# Reviewing a nanobody against a Levilactobacillus DUF2634 domain protein

The starting design was a 117-residue nanobody that sat against a helix and the N-terminal loop of a DUF2634 domain-containing protein from Levilactobacillus. Every structure and binding effect here came from computation, not experiment.

Target sequence: MQWISKKPILSDIQPRVDANTYGKDLKVGFDNDTVFENGDLAIVSGAENFLQTVKTHLMVSNLEYDWGLKEYLPTTTDDQEEFDFNCEELANYLVSDPKIGNTINSLTRLSFDGEVYEVELTADGIDGLATIKFHF

Starting nanobody: QVQLVESGGGLVQAGGSLRLSCAASGIDISNYAMAWYRQDPGKQRALVARILLFGATKYDDSVKGRFTISRDNAKNTVHLQMNSLKPEDTAVYYCNAYHYRYNVDYWGQGTQVTVSS

Co-folded model of the target and the binder:
């Protein structure tokens, strides 16, 4: 099931932070494990680390972490009206979030097939659309 | 300083209609998710309807097709049109405003709706 933003829900959090200024972190693979490249732990930095930070934030629960957004993710695959509402509500939470709200601009598209989420967004320091794909 | 004032409640016969209004002051509702909640005696407040900043709506299953939430940002008001009222709709109805950025709720004082059979 897919939602496409009809009206931009824009972040207005100041001061703005460019995604390219994000620091370094260990790369987390699609299966949520650390990644090895040539026998060494892989690293993400800058905009790639920003996108990983957004992914991690979407995957963690507010009940366990004070910065998680997991409970706002849409979970329905058979009610387009409910899916659209939940995606718009998530967009409002995401652009208002204290961890990433000063870098993200908007959530533009979300799809969920019952297992895999695909999230499309815009952010300061990233040209065009960025896509995040994850599962639990 | 922030004030939400509900109006339009009262006594109505089953099958009738009421229109609840919520007038806000001290905030600009265009920045808030707005909602109507109800409270039955001895129970917690329950969501009836919510309307997001750009007009997306959600309803409790028991009121779908009968109730309509709307917002008028220019007048700083929110409404609940209640049609085909049932005795089970009898409750105190509260207006709610929620700000995603500051994680702050504001509540009105409530308006009584009584539906007689």
């Amino acid at each position: 099931m897919q939602w496409i933003s009809k009206k931009p829900i824009l972040s207005d959090i100041q001061p703005r932070v460019d995604a390219n200024t994000y620091g370094k972190d260990l790369k987390v693979g699609f299966d949520n494990d650390t990644v090895f490249e040539n026998g060494d732990l892989a690293i993400v930095s800058g905009a790639e680390n920003f996108l990983q930070t957004v992914k991690t934030h979407l995957m963690v629960s507010n009940l366990e972490y004070d910065w998680g957004l997991k409970e706002y993710l849409p979970t329905t695959t058979d009610d387009q009206e409910e899916f659209d509402f939940n995606c718009e509500e998530l967009a409002n939470y995401l652009v208002s979030d204290p961890k990433i709200g000063n870098t993200i601009n908007s959530l533009t598209r979300l799809s969920f097939d019952g297992e895999v989420y695909e999230v499309e967004l815009t952010a300061d320091g990233i040209d065009g659309l960025a896509t995040i794909k994850f599962h639990f | 300083q922030v004030q939400l004032v509900e109006s339009g409640g009262g006594l109505v016969q089953a099958g009738g209609s009421l229109r609840l209004s919520c007038a806000a002051s001290g905030i600009d509702i265009s920045n808030y998710a707005m909602a109507w909640y109800r409270q039955d005696p001895g129970k917690q407040r329950a969501l009836v309807a919510r309307i997001l900043l750009f007009g997306a709506t959600k309803y409790d299953d028991s009121v779908k097709g009968r109730f309509t939430i709307s917002r008028d940002n220019a007048k700083n008001t929110v409404h609940l049109q209640m049609n085909s009222l049932k005795p089970e709709d009898t409750a105190v109805y509260y207006c709610n405003a929620y700000h995603y950025r500051y994680n702050v709720d504001y509540w009105g004082q409530g308006t009584q709706v009584t539906v007689s059979s």

Residues are numbered sequentially along each chain, without an antibody numbering scheme. In the binder's CDR2, Arg50, Leu52, Ala56 and Lys58 gathered around target Phe85, while Phe54 reached target Lys7 and Ile9. In CDR3, Tyr100 lay along the helix and Arg101 paired with target Asp12. Each round made one swap in the parent sequence, the best design up to that point.

## 1. Arg101 to Asn

The binder bearing Arg101 to Asn was predicted to engage the target far less tightly than the parent sequence. Arginine had formed a salt bridge with target Asp12 and rested against Ile13. The variant could not be placed reliably, but short, neutral asparagine probably lacked the reach and charge needed here.

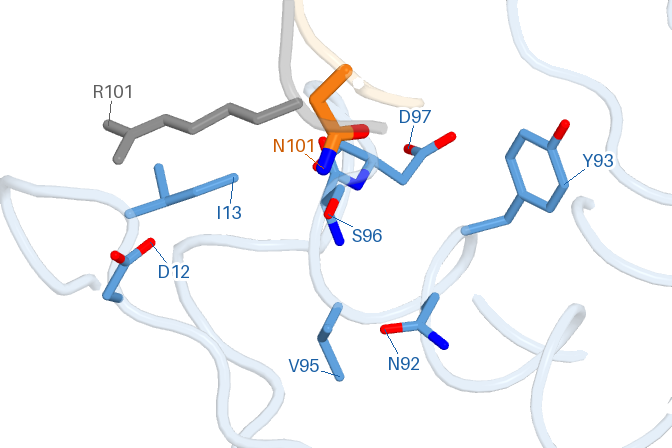
Arg101 to Asn, overlaid on the parent pose, with the old side chain gray, the new one orange and target residues including Asp12 and Ile13 blue. Each close-up shows one of several predicted models, with close polar atoms joined by dashes; a bond that most other predictions lack is treated as absent in the text.

## 2. Tyr98 to Arg

Following Tyr98 to Arg, the modelled complex was much less stable. This CDR3 tyrosine had only grazed target Tyr93, and the variant's position was uncertain. So faint a contact did not explain the loss; the ring may have supported the binder's own loop.

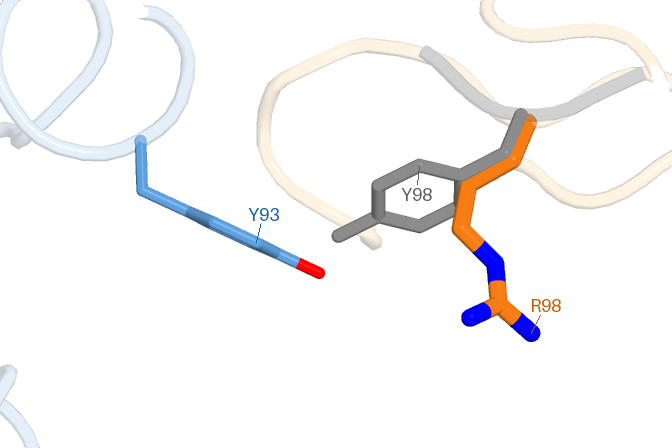
Tyr98 to Arg, overlaid on the parent pose, near target Tyr93.

## 3. Phe54 to Asp

Changing Phe54 to Asp was expected to compromise binding severely. The ring had leaned on target Lys7 and Ile9, and no dependable pose emerged without it. Aspartate could in principle pair with lysine, but it probably gave up nonpolar contact while bringing negative charge near target Glu88.

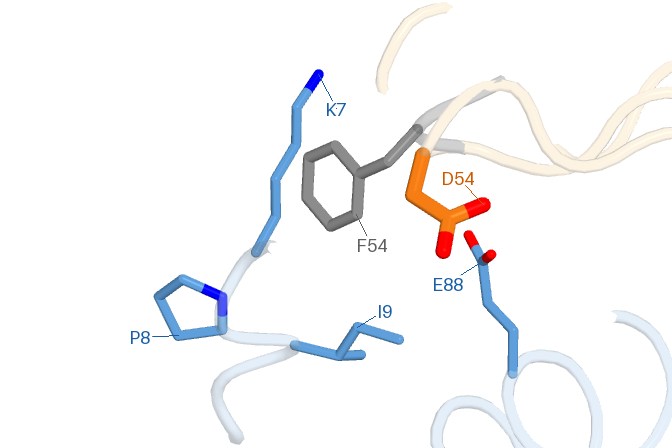
Phe54 to Asp, overlaid on the parent pose, among target Lys7, Ile9 and Glu88.

## 4. Leu52 to Phe

With Leu52 changed to Phe, the binder was predicted to hold the target far less tightly. Leucine had nestled against target Phe85, Glu88 and Glu89. The new arrangement was unresolved, though a rigid ring plausibly fitted this stretch of helix poorly.

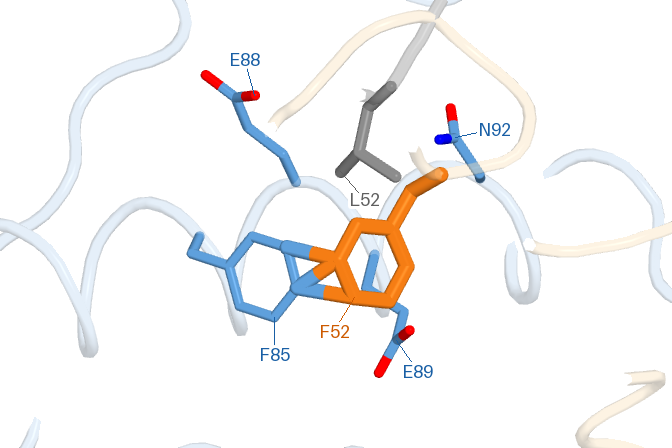
Leu52 to Phe beside target Phe85, Glu88 and Glu89.

## 5. Thr57 to Pro

After Thr57 to Pro, the computed stability of the complex fell sharply. Threonine had merely brushed target Phe85, and the variant had no trustworthy placement. Proline removes a backbone NH and restricts the chain, so it may have distorted the strand carrying binder Ala56 and Lys58.

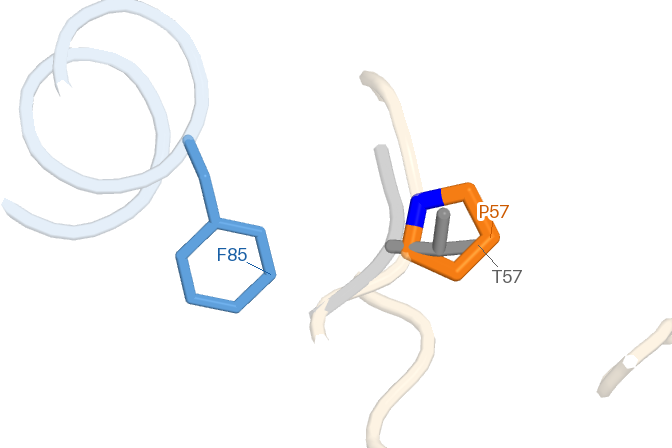
Thr57 to Pro, overlaid on the parent pose, near target Phe85.

## 6. Ala56 to Tyr

Swapping Ala56 to Tyr was predicted to impair binding greatly. Alanine's methyl group had sat against target Phe85. The variant's pose was uncertain, but there was probably too little room for a ring.

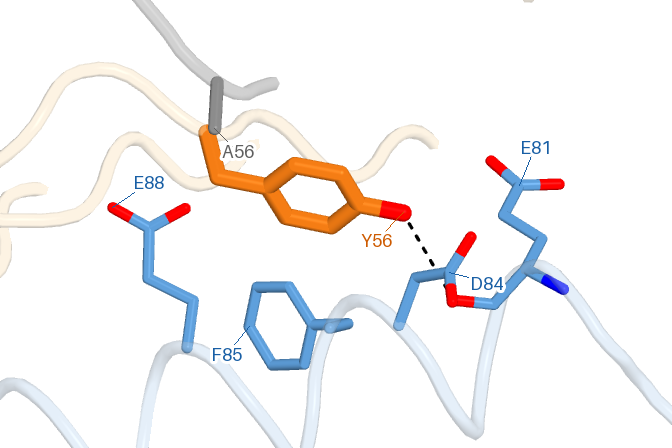
Ala56 to Tyr near target Asp84, Phe85 and Glu88.

## 7. Tyr100 to Arg

The binder carrying Tyr100 to Arg was predicted to engage less tightly, a clear though not drastic loss. Tyrosine had spread across target Glu89, Asn92 and Tyr93. Arginine might have paired with the glutamate, but no reliable pose was found, and the flat ring probably covered this surface better.

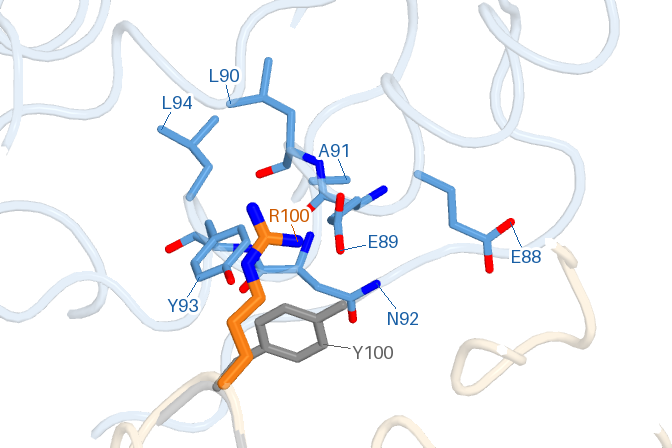
Tyr100 to Arg, overlaid on the parent pose, along target Glu89, Asn92 and Tyr93.

## 8. Gly55 to Arg

Following Gly55 to Arg, the predicted complex was far less stable. Glycine had made only glancing contact with target Glu88, and the variant could not be positioned with confidence. The CDR2 turn may have needed backbone angles that glycine adopts most easily.

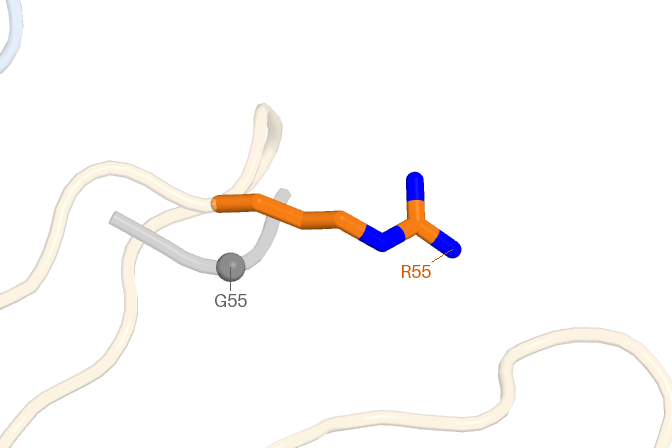
Gly55 to Arg, with no target residue close enough to be drawn.

## 9. Leu52 to Val

Changing Leu52 to Val was expected to weaken binding greatly. The variant's placement was doubtful, but shorter valine may have fallen short of target Phe85, Glu88 and Glu89. Together with the phenylalanine result, this suggested a need for leucine's particular shape.

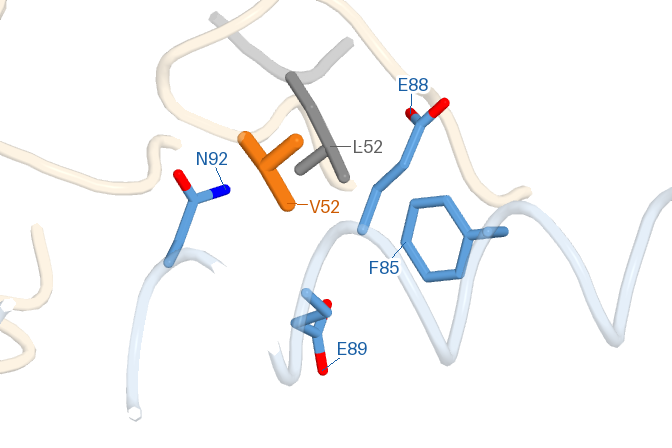
Leu52 to Val facing target Phe85, Glu88 and Glu89.

## 10. Phe54 to Leu

The binder bearing Phe54 to Leu was predicted to engage the target far more tightly than the parent sequence. Leucine kept the contacts with target Lys7 and Ile9 and also met Glu88, to which its backbone formed a hydrogen bond. Nonpolar like phenylalanine but smaller, it probably let CDR2 settle closer to the helix without aspartate's charge penalty. This variant became the parent sequence.

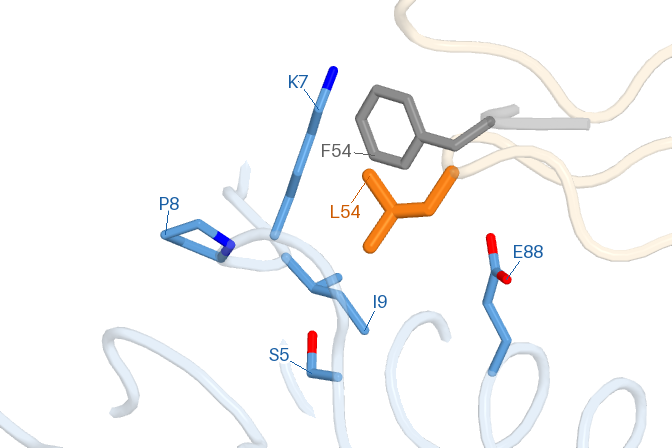
Phe54 to Leu among target Lys7, Ile9 and Glu88.

## 11. Leu52 to His

After Leu52 to His, the modelled complex was much less stable. No credible pose replaced leucine's fit against target Phe85, Glu88 and Glu89. A polar ring apparently suited the site no better than phenylalanine or valine had, despite the nearby acids.

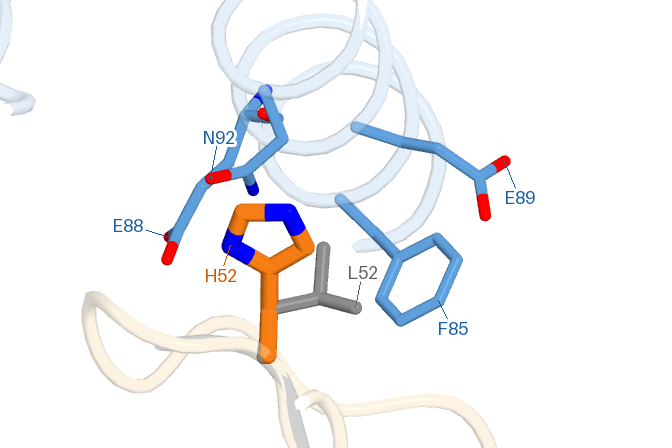
Leu52 to His, overlaid on the parent pose, beside target Phe85, Glu88 and Glu89.

## 12. Leu53 to Pro

Swapping Leu53 to Pro was predicted to improve binding clearly. Both residues only skimmed target Glu88 and Asn92, but over in CDR3 the backbone of Arg101 gained a hydrogen bond to target Ser96. Proline may have stiffened CDR2 in a favorable shape, since its own contacts did not explain the gain. The swap joined Leu54 in the parent sequence.

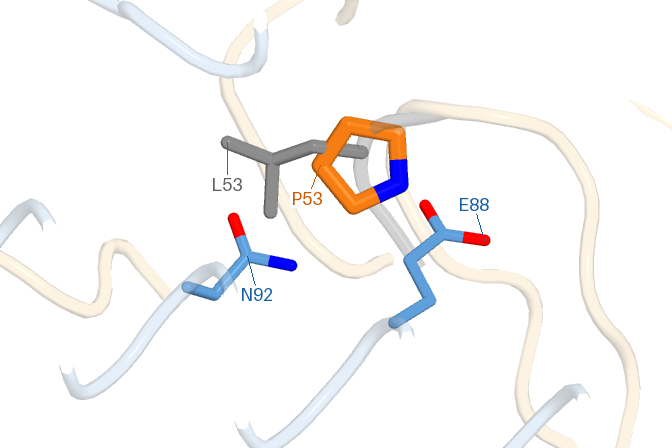
Leu53 to Pro near target Glu88 and Asn92.

## 13. Ala56 to Trp

With Ala56 changed to Trp, the binder was predicted to grip the target far less tightly. In the parent sequence, alanine by now touched target Phe85 and Glu88 and hydrogen-bonded to Glu88 through its backbone. Tryptophan left the pose uncertain and, like tyrosine, was probably too bulky for this close approach.

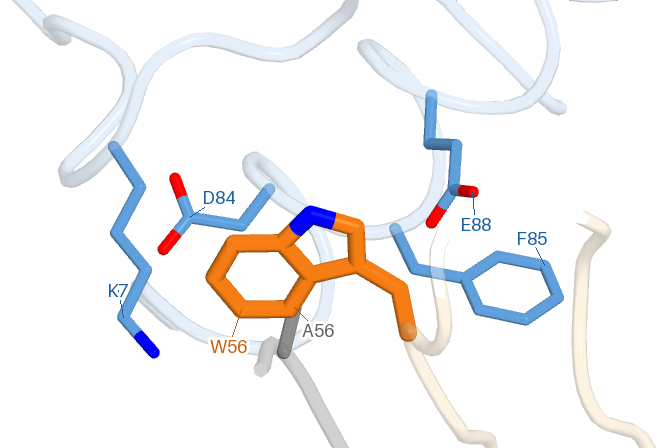
Ala56 to Trp near target Lys7, Asp84, Phe85 and Glu88.

## 14. Arg101 to Gln

Following Arg101 to Gln, the computed complex was far less stable. In this parent, arginine hydrogen-bonded to target Asn102 and the backbone of Val95. Glutamine kept the contact and backbone bond with target Ser96, but turned toward Ser11 and Asp12, bonding to the backbone of Leu10 and Asp12. As with asparagine, a shorter neutral amide apparently could not replace arginine, even with new partners.

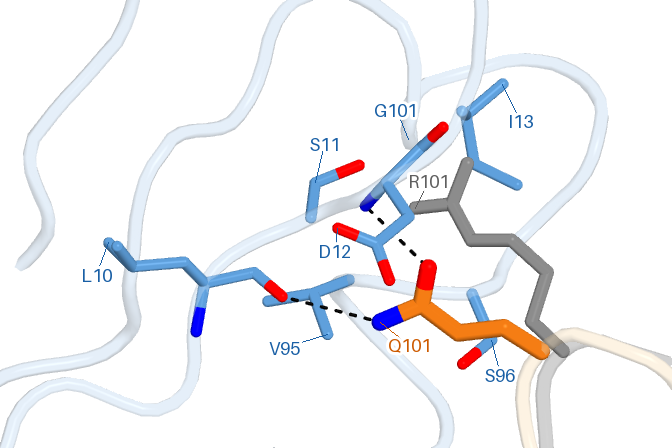
Arg101 to Gln among target Leu10, Ser11, Asp12, Val95 and Ser96.

## 15. Gly55 to Thr

Changing Gly55 to Thr was expected to compromise binding badly. Threonine grazed target Glu88 just as glycine had, so the contacts offered no explanation. Strain in the turn was again a plausible cause.

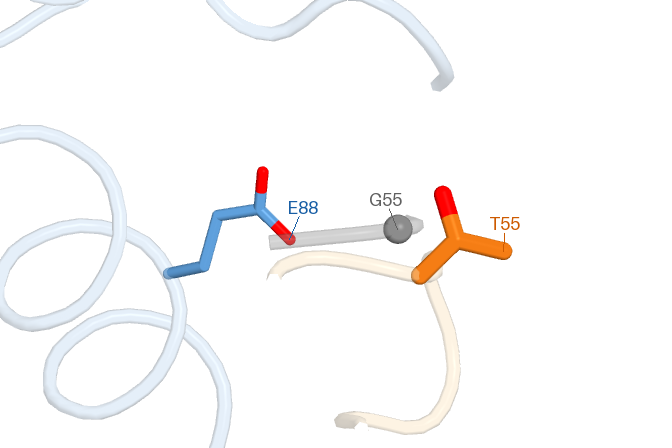
Gly55 to Thr near target Glu88.

## 16. Gly55 to His

The binder bearing Gly55 to His was predicted to engage much less tightly than the parent sequence. Contact with target Glu88 stayed marginal, and binder Arg101 lost its backbone hydrogen bond to target Ser96. Such different replacements all faring poorly pointed to a need for glycine's backbone freedom.

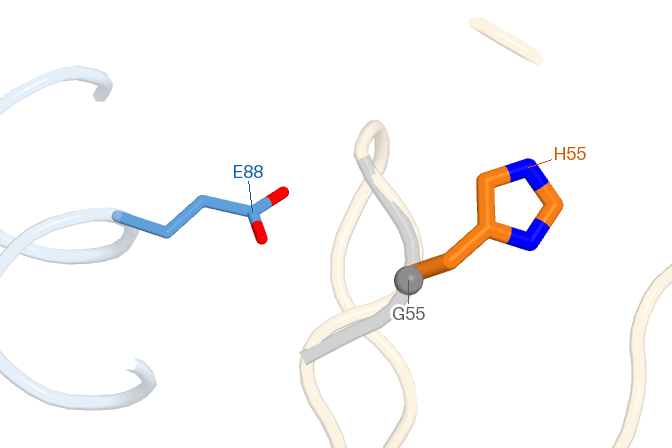
Gly55 to His near target Glu88.

## The best design and what the target favored

The best design carried Phe54 to Leu and Leu53 to Pro. It was predicted to bind far better than the start, with a confidently modelled interface.

Final nanobody: QVQLVESGGGLVQAGGSLRLSCAASGIDISNYAMAWYRQDPGKQRALVARILPLGATKYDDSVKGRFTISRDNAKNTVHLQMNSLKPEDTAVYYCNAYHYRYNVDYWGQGTQVTVSS

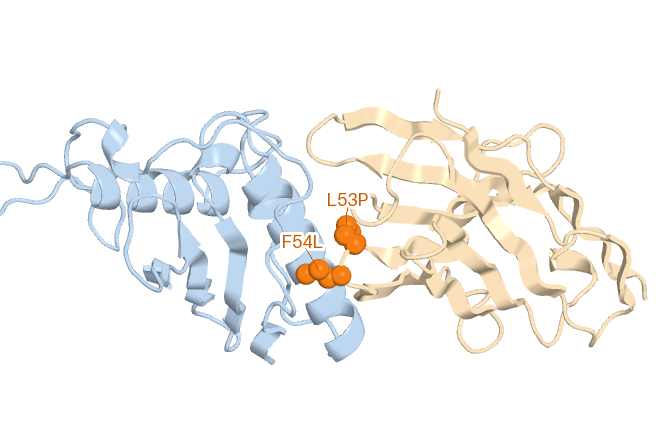
The whole final complex, with the target pale blue, the binder pale orange and the changed side chains, Pro53 and Leu54, as orange spheres.

The predictions favored a compact CDR2 fitted closely around target Phe85 and Glu88. That meant leucine at binder position 52, a medium-sized nonpolar side chain at 54 against target Lys7 and Ile9, and small alanine at 56. The backbones of Leu54 and Ala56 both hydrogen-bonded to target Glu88. Pro53 and Gly55 seemed to matter through loop shape. Binder Arg50 and Lys58 also flanked target Phe85, but were never varied.

In CDR3, the predictions favored tyrosine at 100, which covered target Glu89, Asn92 and Tyr93 and hydrogen-bonded to Glu89. They also favored long, charged arginine at 101, which ended up bonding to target Val95, Ser96 and Asn102. Target Asp12, its original partner, was hydrogen-bonded by the binder's unvaried Tyr102.

The predictions argued against rings or a shorter branch at binder position 52, an acid at 54, any side chain at 55, bulk at 56, proline at 57 and neutral amides at 101. Although the target helix was acidic, introducing arginine at 55, 98 or 100 lowered predicted binding each time.